User: The target is DNA sulfur modification protein DndE, from Bacillota.

Target sequence: MRVVFRLKTSKKTEQIFKELESRTHLKPFTLVKHAIAWSVKEDTSVADFKSDSLGLELNRQTITGDYDIYFKVLIEQVENRQINEDDYFPFFVKAHIDRGALILLDMYNHAGSLDRYIKQTLGVGDTV

Starting binder: MINKLPVVRIALKNLRKKVKDPFIQKLLDDMQRQVDEGGDDIVENDDFLGAYIALHKILVDKQ

Expert: All structures and binding outcomes here are computed, not measured.

User: The first trial is D46S/F48M. In the starting binder, D46 rests on target T30 and F48 on target Y67. What happens?

Expert: Computed binding goes down, so the start remains the baseline. The variant has no reliable pose, and either substitution could be responsible.

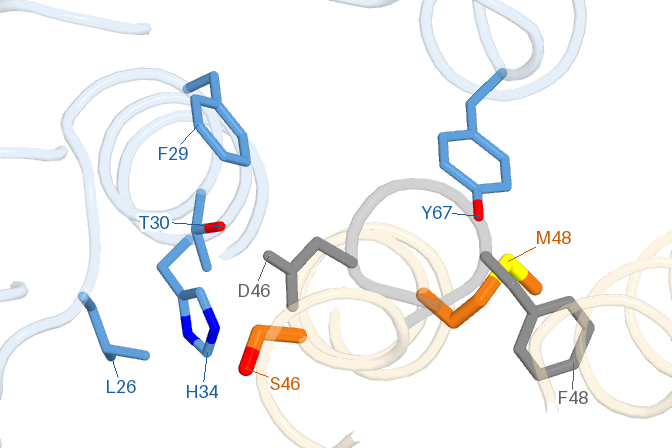
D46S/F48M near target T30 and Y67, with old side chains gray, new ones orange and target residues blue. Dashes in these pictures mark polar contacts in a single prediction; the text follows the consensus of the predictions, so the two can differ.

User: What about L27K/D47L? Binder L27 touches target Y70 and V73, while D47 meets target Y67 and forms a salt bridge with target K33.

Expert: The predicted effect is negative. The new contacts are uncertain, but removing a charge pair and placing lysine against a largely nonpolar patch could both hurt.

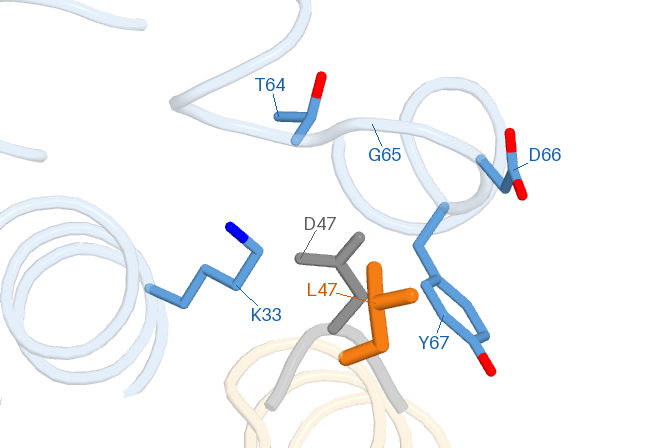
D47L beside target K33 and Y67.

User: M1Y/D47Y replaces the same aspartate, plus a loop methionine that grazes target D115. How do the tyrosines fare?

Expert: The pair is computed to be unfavorable, with no dependable placement. Tyrosine probably cannot replace the negative charge facing target K33.

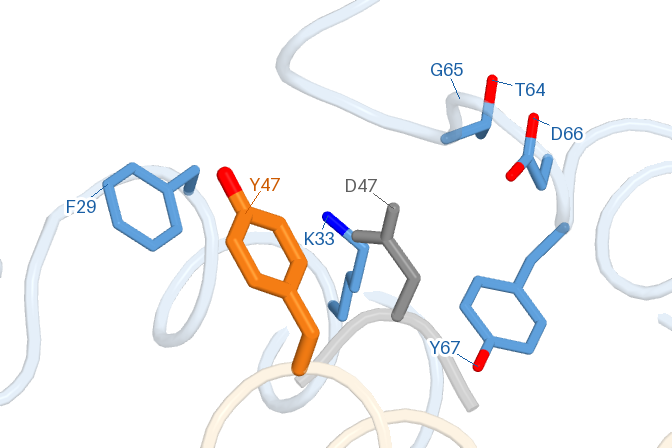
D47Y near target F29, K33 and Y67.

User: And D47Q/Y52K, which changes that aspartate along with a ring lying against target L122?

Expert: Computed binding drops, and the geometry is unclear. Glutamine cannot form the salt bridge, and lysine may be a poor neighbor for leucine.

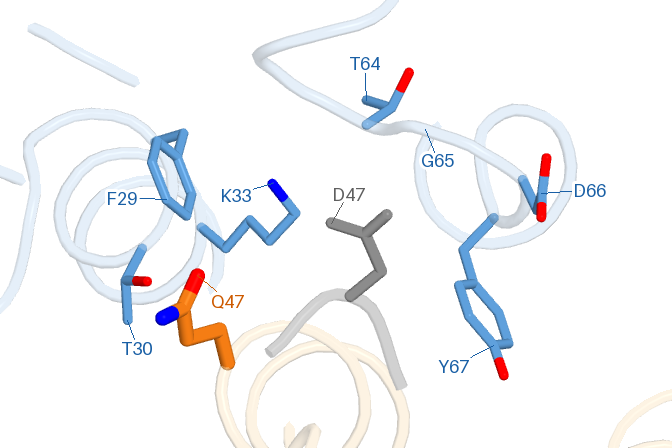
D47Q laid onto the baseline pose, near target K33 and Y67.

User: In binder helix 2, L27 contacts target Y70 and V73, and Q34 hydrogen-bonds to target Y67. What does L27H/Q34N do?

Expert: Its predicted effect is negative. No trustworthy pose emerges, though histidine is more polar than leucine, and the shorter asparagine might not reach the tyrosine.

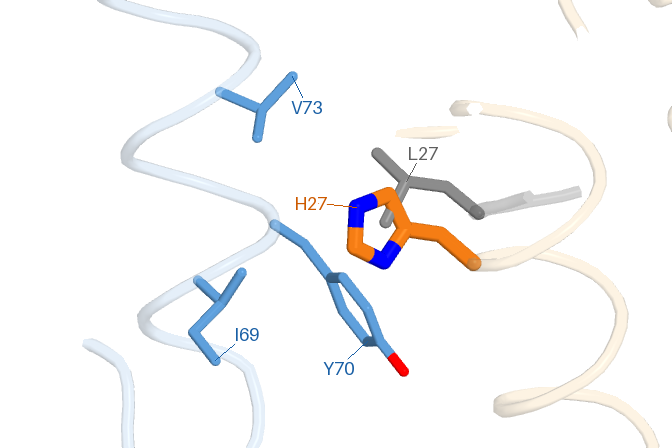
L27H beside target I69, Y70 and V73.

User: How about I2N/D46N? Binder I2 lies against target I118 and K119, and D46 against target T30.

Expert: Computed binding falls. Losing the loop's hydrophobic contact is one possible cause, but the placement is too uncertain to tell.

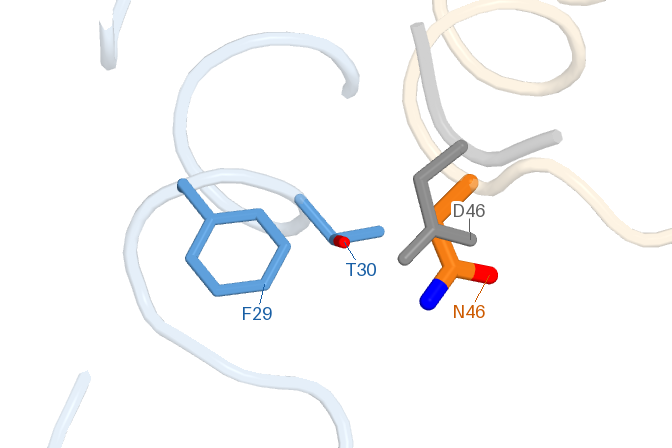
D46N beside target F29 and T30.

User: Next is F48M/K57H. Binder F48 touches target Y67. Binder K57 lies along target W38, K41 and T121 and hydrogen-bonds to the target's Q120 backbone.

Expert: This is computed to be unfavorable, and the new contacts are unresolved. The loss of either the phenyl ring or lysine's flexible reach might matter.

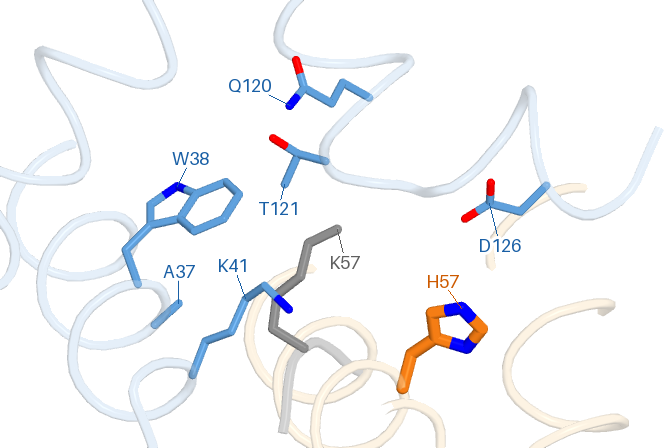
K57H laid onto the baseline pose, near target W38, K41 and T121.

User: What of A51K/H56Y, in binder helix 4? A51 sits against target Y67, and H56 only brushes target T121 and L122.

Expert: Computed binding goes down, leaving the start as the baseline. Lysine may crowd the space alanine occupies, although there is no reliable pose to confirm it.

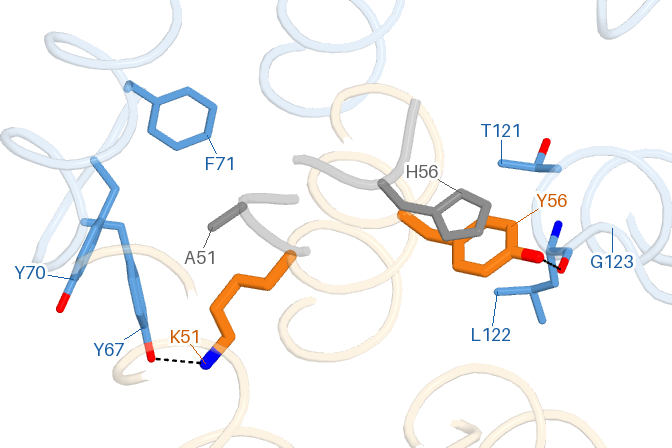
A51K/H56Y near target Y67, F71, T121 and L122.

User: M1G/K57I changes the methionine grazing target D115 and the lysine beside target W38, K41 and T121. What is the result?

Expert: Computed binding goes up, and this becomes the baseline. Binder G1 makes no lasting contact. I57 nestles against target A37, W38 and T121, and its backbone hydrogen-bonds to target K41. This patch probably suits an aliphatic side chain better than lysine or histidine, especially with the target's own positive charge nearby. The two substitutions are not tested separately, however.

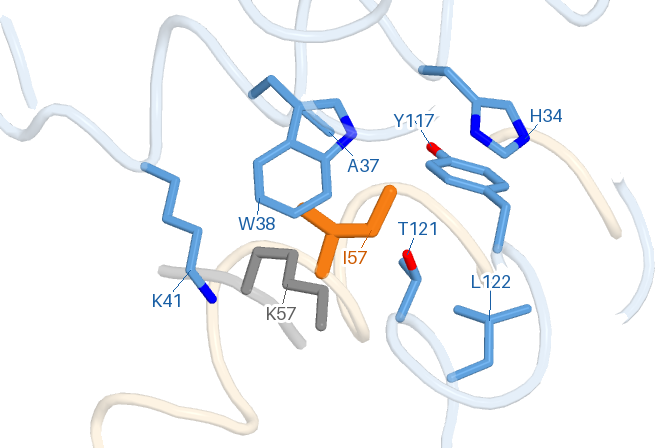
K57I among target A37, W38, K41 and T121.

User: What follows from I24F/G50S? Binder I24 barely reaches target V73, L74 and Q77, and G50 skims target K33 and F71.

Expert: The predicted effect is strongly positive, and both join the baseline. F24 lies on target Y70, V73 and L74, while S50 meets target T30 and K33. The pose shifts, giving binder I2 a backbone hydrogen bond to target D115 and separating binder D30 from target Y70. The larger ring plausibly covers more nonpolar surface, and replacing glycine may steady helix 4.

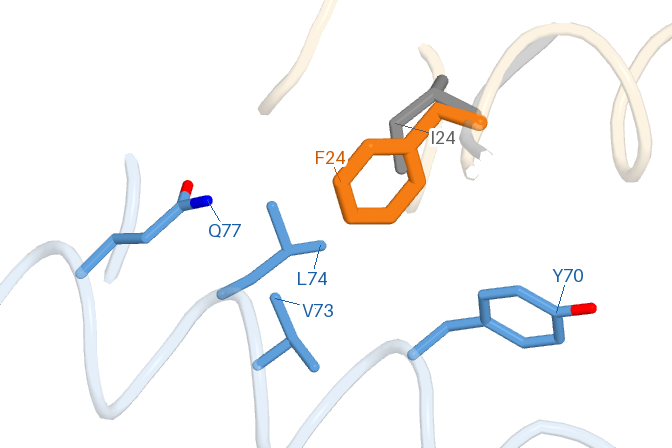
I24F near target Y70, V73 and L74, with the old binder laid onto the new pose.

User: And A51W/H56Y? Binder A51 touches target Y67, and H56 now rests on target L122.

Expert: Computed binding goes down sharply. W51 contacts target K33, I63, T64, Y67 and F71, while Y56 touches target T121 and L122 and hydrogen-bonds to the latter's backbone. Yet binder M31 loses target Y67, and binder A54 loses target F71. Tryptophan may wedge the surfaces apart, but H56Y accompanies both A51K and A51W and could also be at fault.

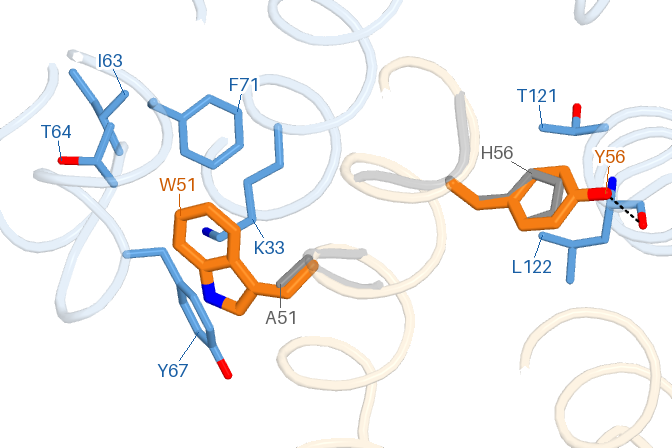
A51W/H56Y with target K33, Y67, F71 and L122.

User: Consider D46A/I58E. Binder D46 now only skims target L26 and T30, while I58 sits among target A37, V40 and L74.

Expert: The pair is computed to be highly unfavorable. A46 touches target T30. E58 keeps target V40 and L74 and hydrogen-bonds to target Q77, but binder F23 and F24 both lose target Y70. Putting a charge among nonpolar residues likely costs more than the hydrogen bond returns.

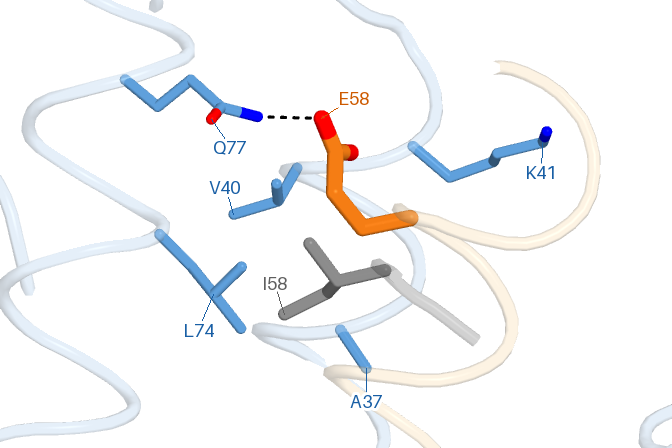
I58E among target A37, V40, L74 and Q77.

User: What does M31F/L55F do? Binder M31 contacts target Y67, and L55 just reaches target Y67 and L74.

Expert: Computed binding rises, making this the baseline. F31 stays on target Y67, while F55 fits against target Y67, Y70, F71 and L74. Binder S50 also gains a hydrogen bond to target H34. Fuller packing of the aromatic cluster is a likely reason, though either phenylalanine may contribute.

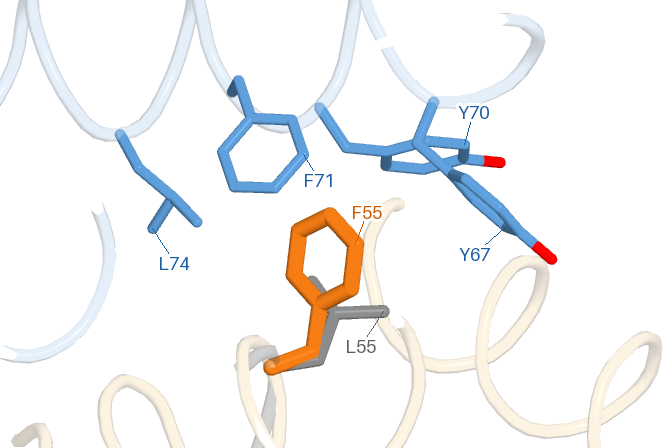
L55F with target Y67, Y70, F71 and L74.

User: How does I2L/I53P compare? Binder I2 touches target D115 and K119, with a backbone hydrogen bond to the former. Binder I53 contacts target H34, I118 and L122.

Expert: The predicted effect is negative. L2 only touches target D115, without the hydrogen bond, and P53 retains only target H34. Binder D47 also loses its salt bridge. Proline probably distorts helix 4 while covering less nonpolar surface.

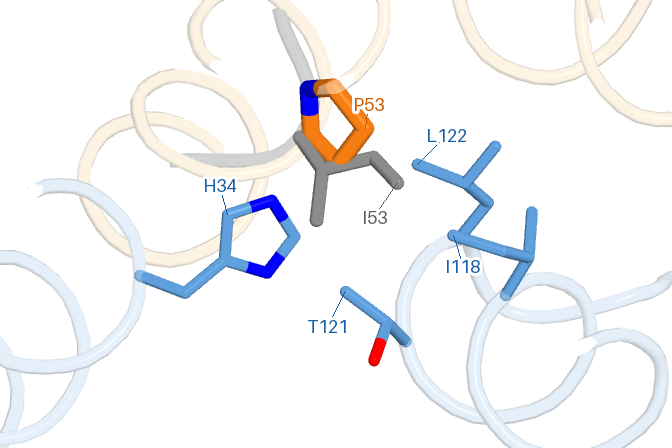
I53P near target H34, I118 and L122.

User: A51V/I53V changes that same isoleucine and the alanine now touching target K33 and Y67. What happens?

Expert: Computed binding is about the same, so the baseline stays. V51 keeps both contacts, and V53 holds target H34 and L122 but not I118. These modest size changes seem tolerated, unless their effects cancel.

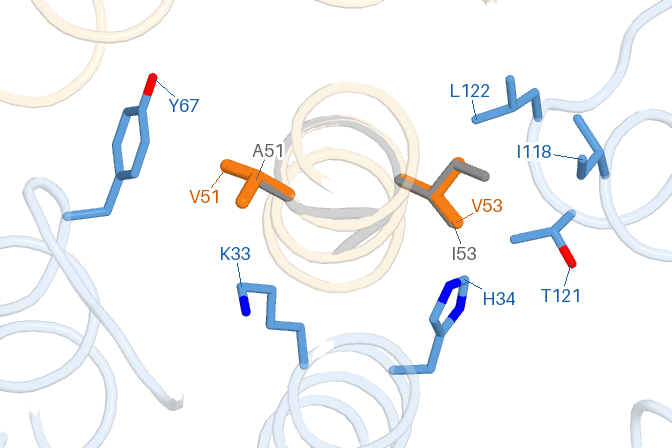
A51V/I53V near target K33, H34, Y67 and L122.

User: And Q25R/A51T? Binder Q25 has no steady partner on the target, and A51 touches target K33 and Y67.

Expert: The predicted effect is roughly neutral, and neither is kept. R25 also lacks a steady contact, while T51 retains target Y67, which gains hydrogen bonds from binder D30 and Q34. Threonine is presumably small enough to fit.

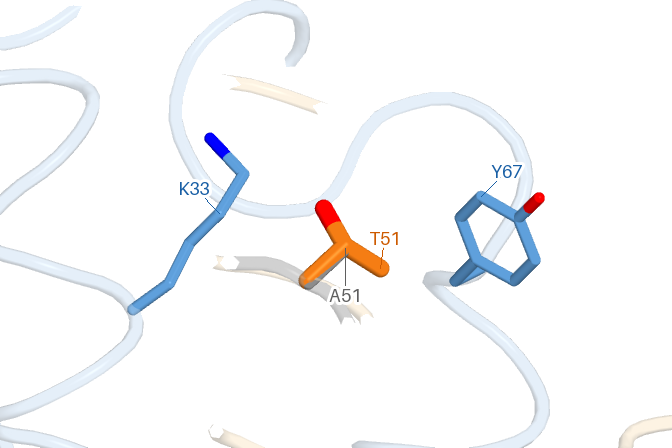
A51T beside target K33 and Y67.

User: Which design ranks highest overall?

Expert: The one carrying M1G/I24F/M31F/G50S/L55F/K57I. Its computed binding is far above the start's, and its interface is predicted with confidence.

Final binder: GINKLPVVRIALKNLRKKVKDPFFQKLLDDFQRQVDEGGDDIVENDDFLSAYIAFHIILVDKQ

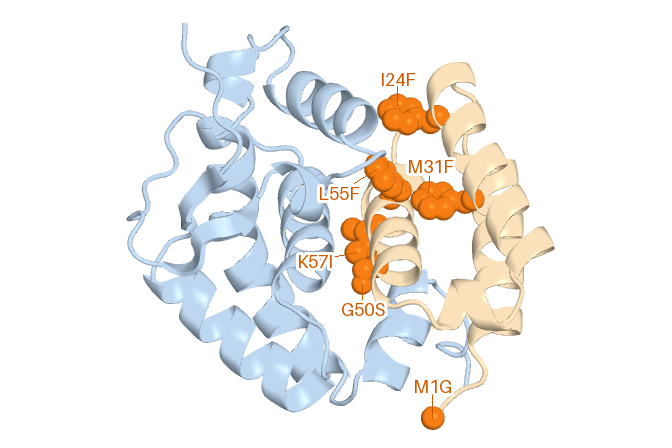
The final complex, with the target pale blue, the binder pale orange and side chains that differ from the start as orange spheres.

User: What does this target want from a binder?

Expert: The predictions favor a hydrophobic face on helices 2 and 4, although paired substitutions leave individual roles inferred. Phenylalanines at binder positions 24, 31 and 55, together with L27, cover the target patch of Y67, Y70, F71, V73 and L74. Aliphatic side chains suit position 53 against target H34 and L122, position 57 against target A37 and W38, and position 58 against target V40 and L74.

Around that face, the favored design pairs binder D47 and D61 with target K33 and K41, respectively, and binder S50 hydrogen-bonds to target H34. Position 51 appears best kept small, as alanine, valine or threonine.

The predictions disfavor variants that remove the acid at 46 or 47, put polar or charged residues at 27 or 58, combine a large residue at 51 with tyrosine at 56, or place proline at 53 within helix 4.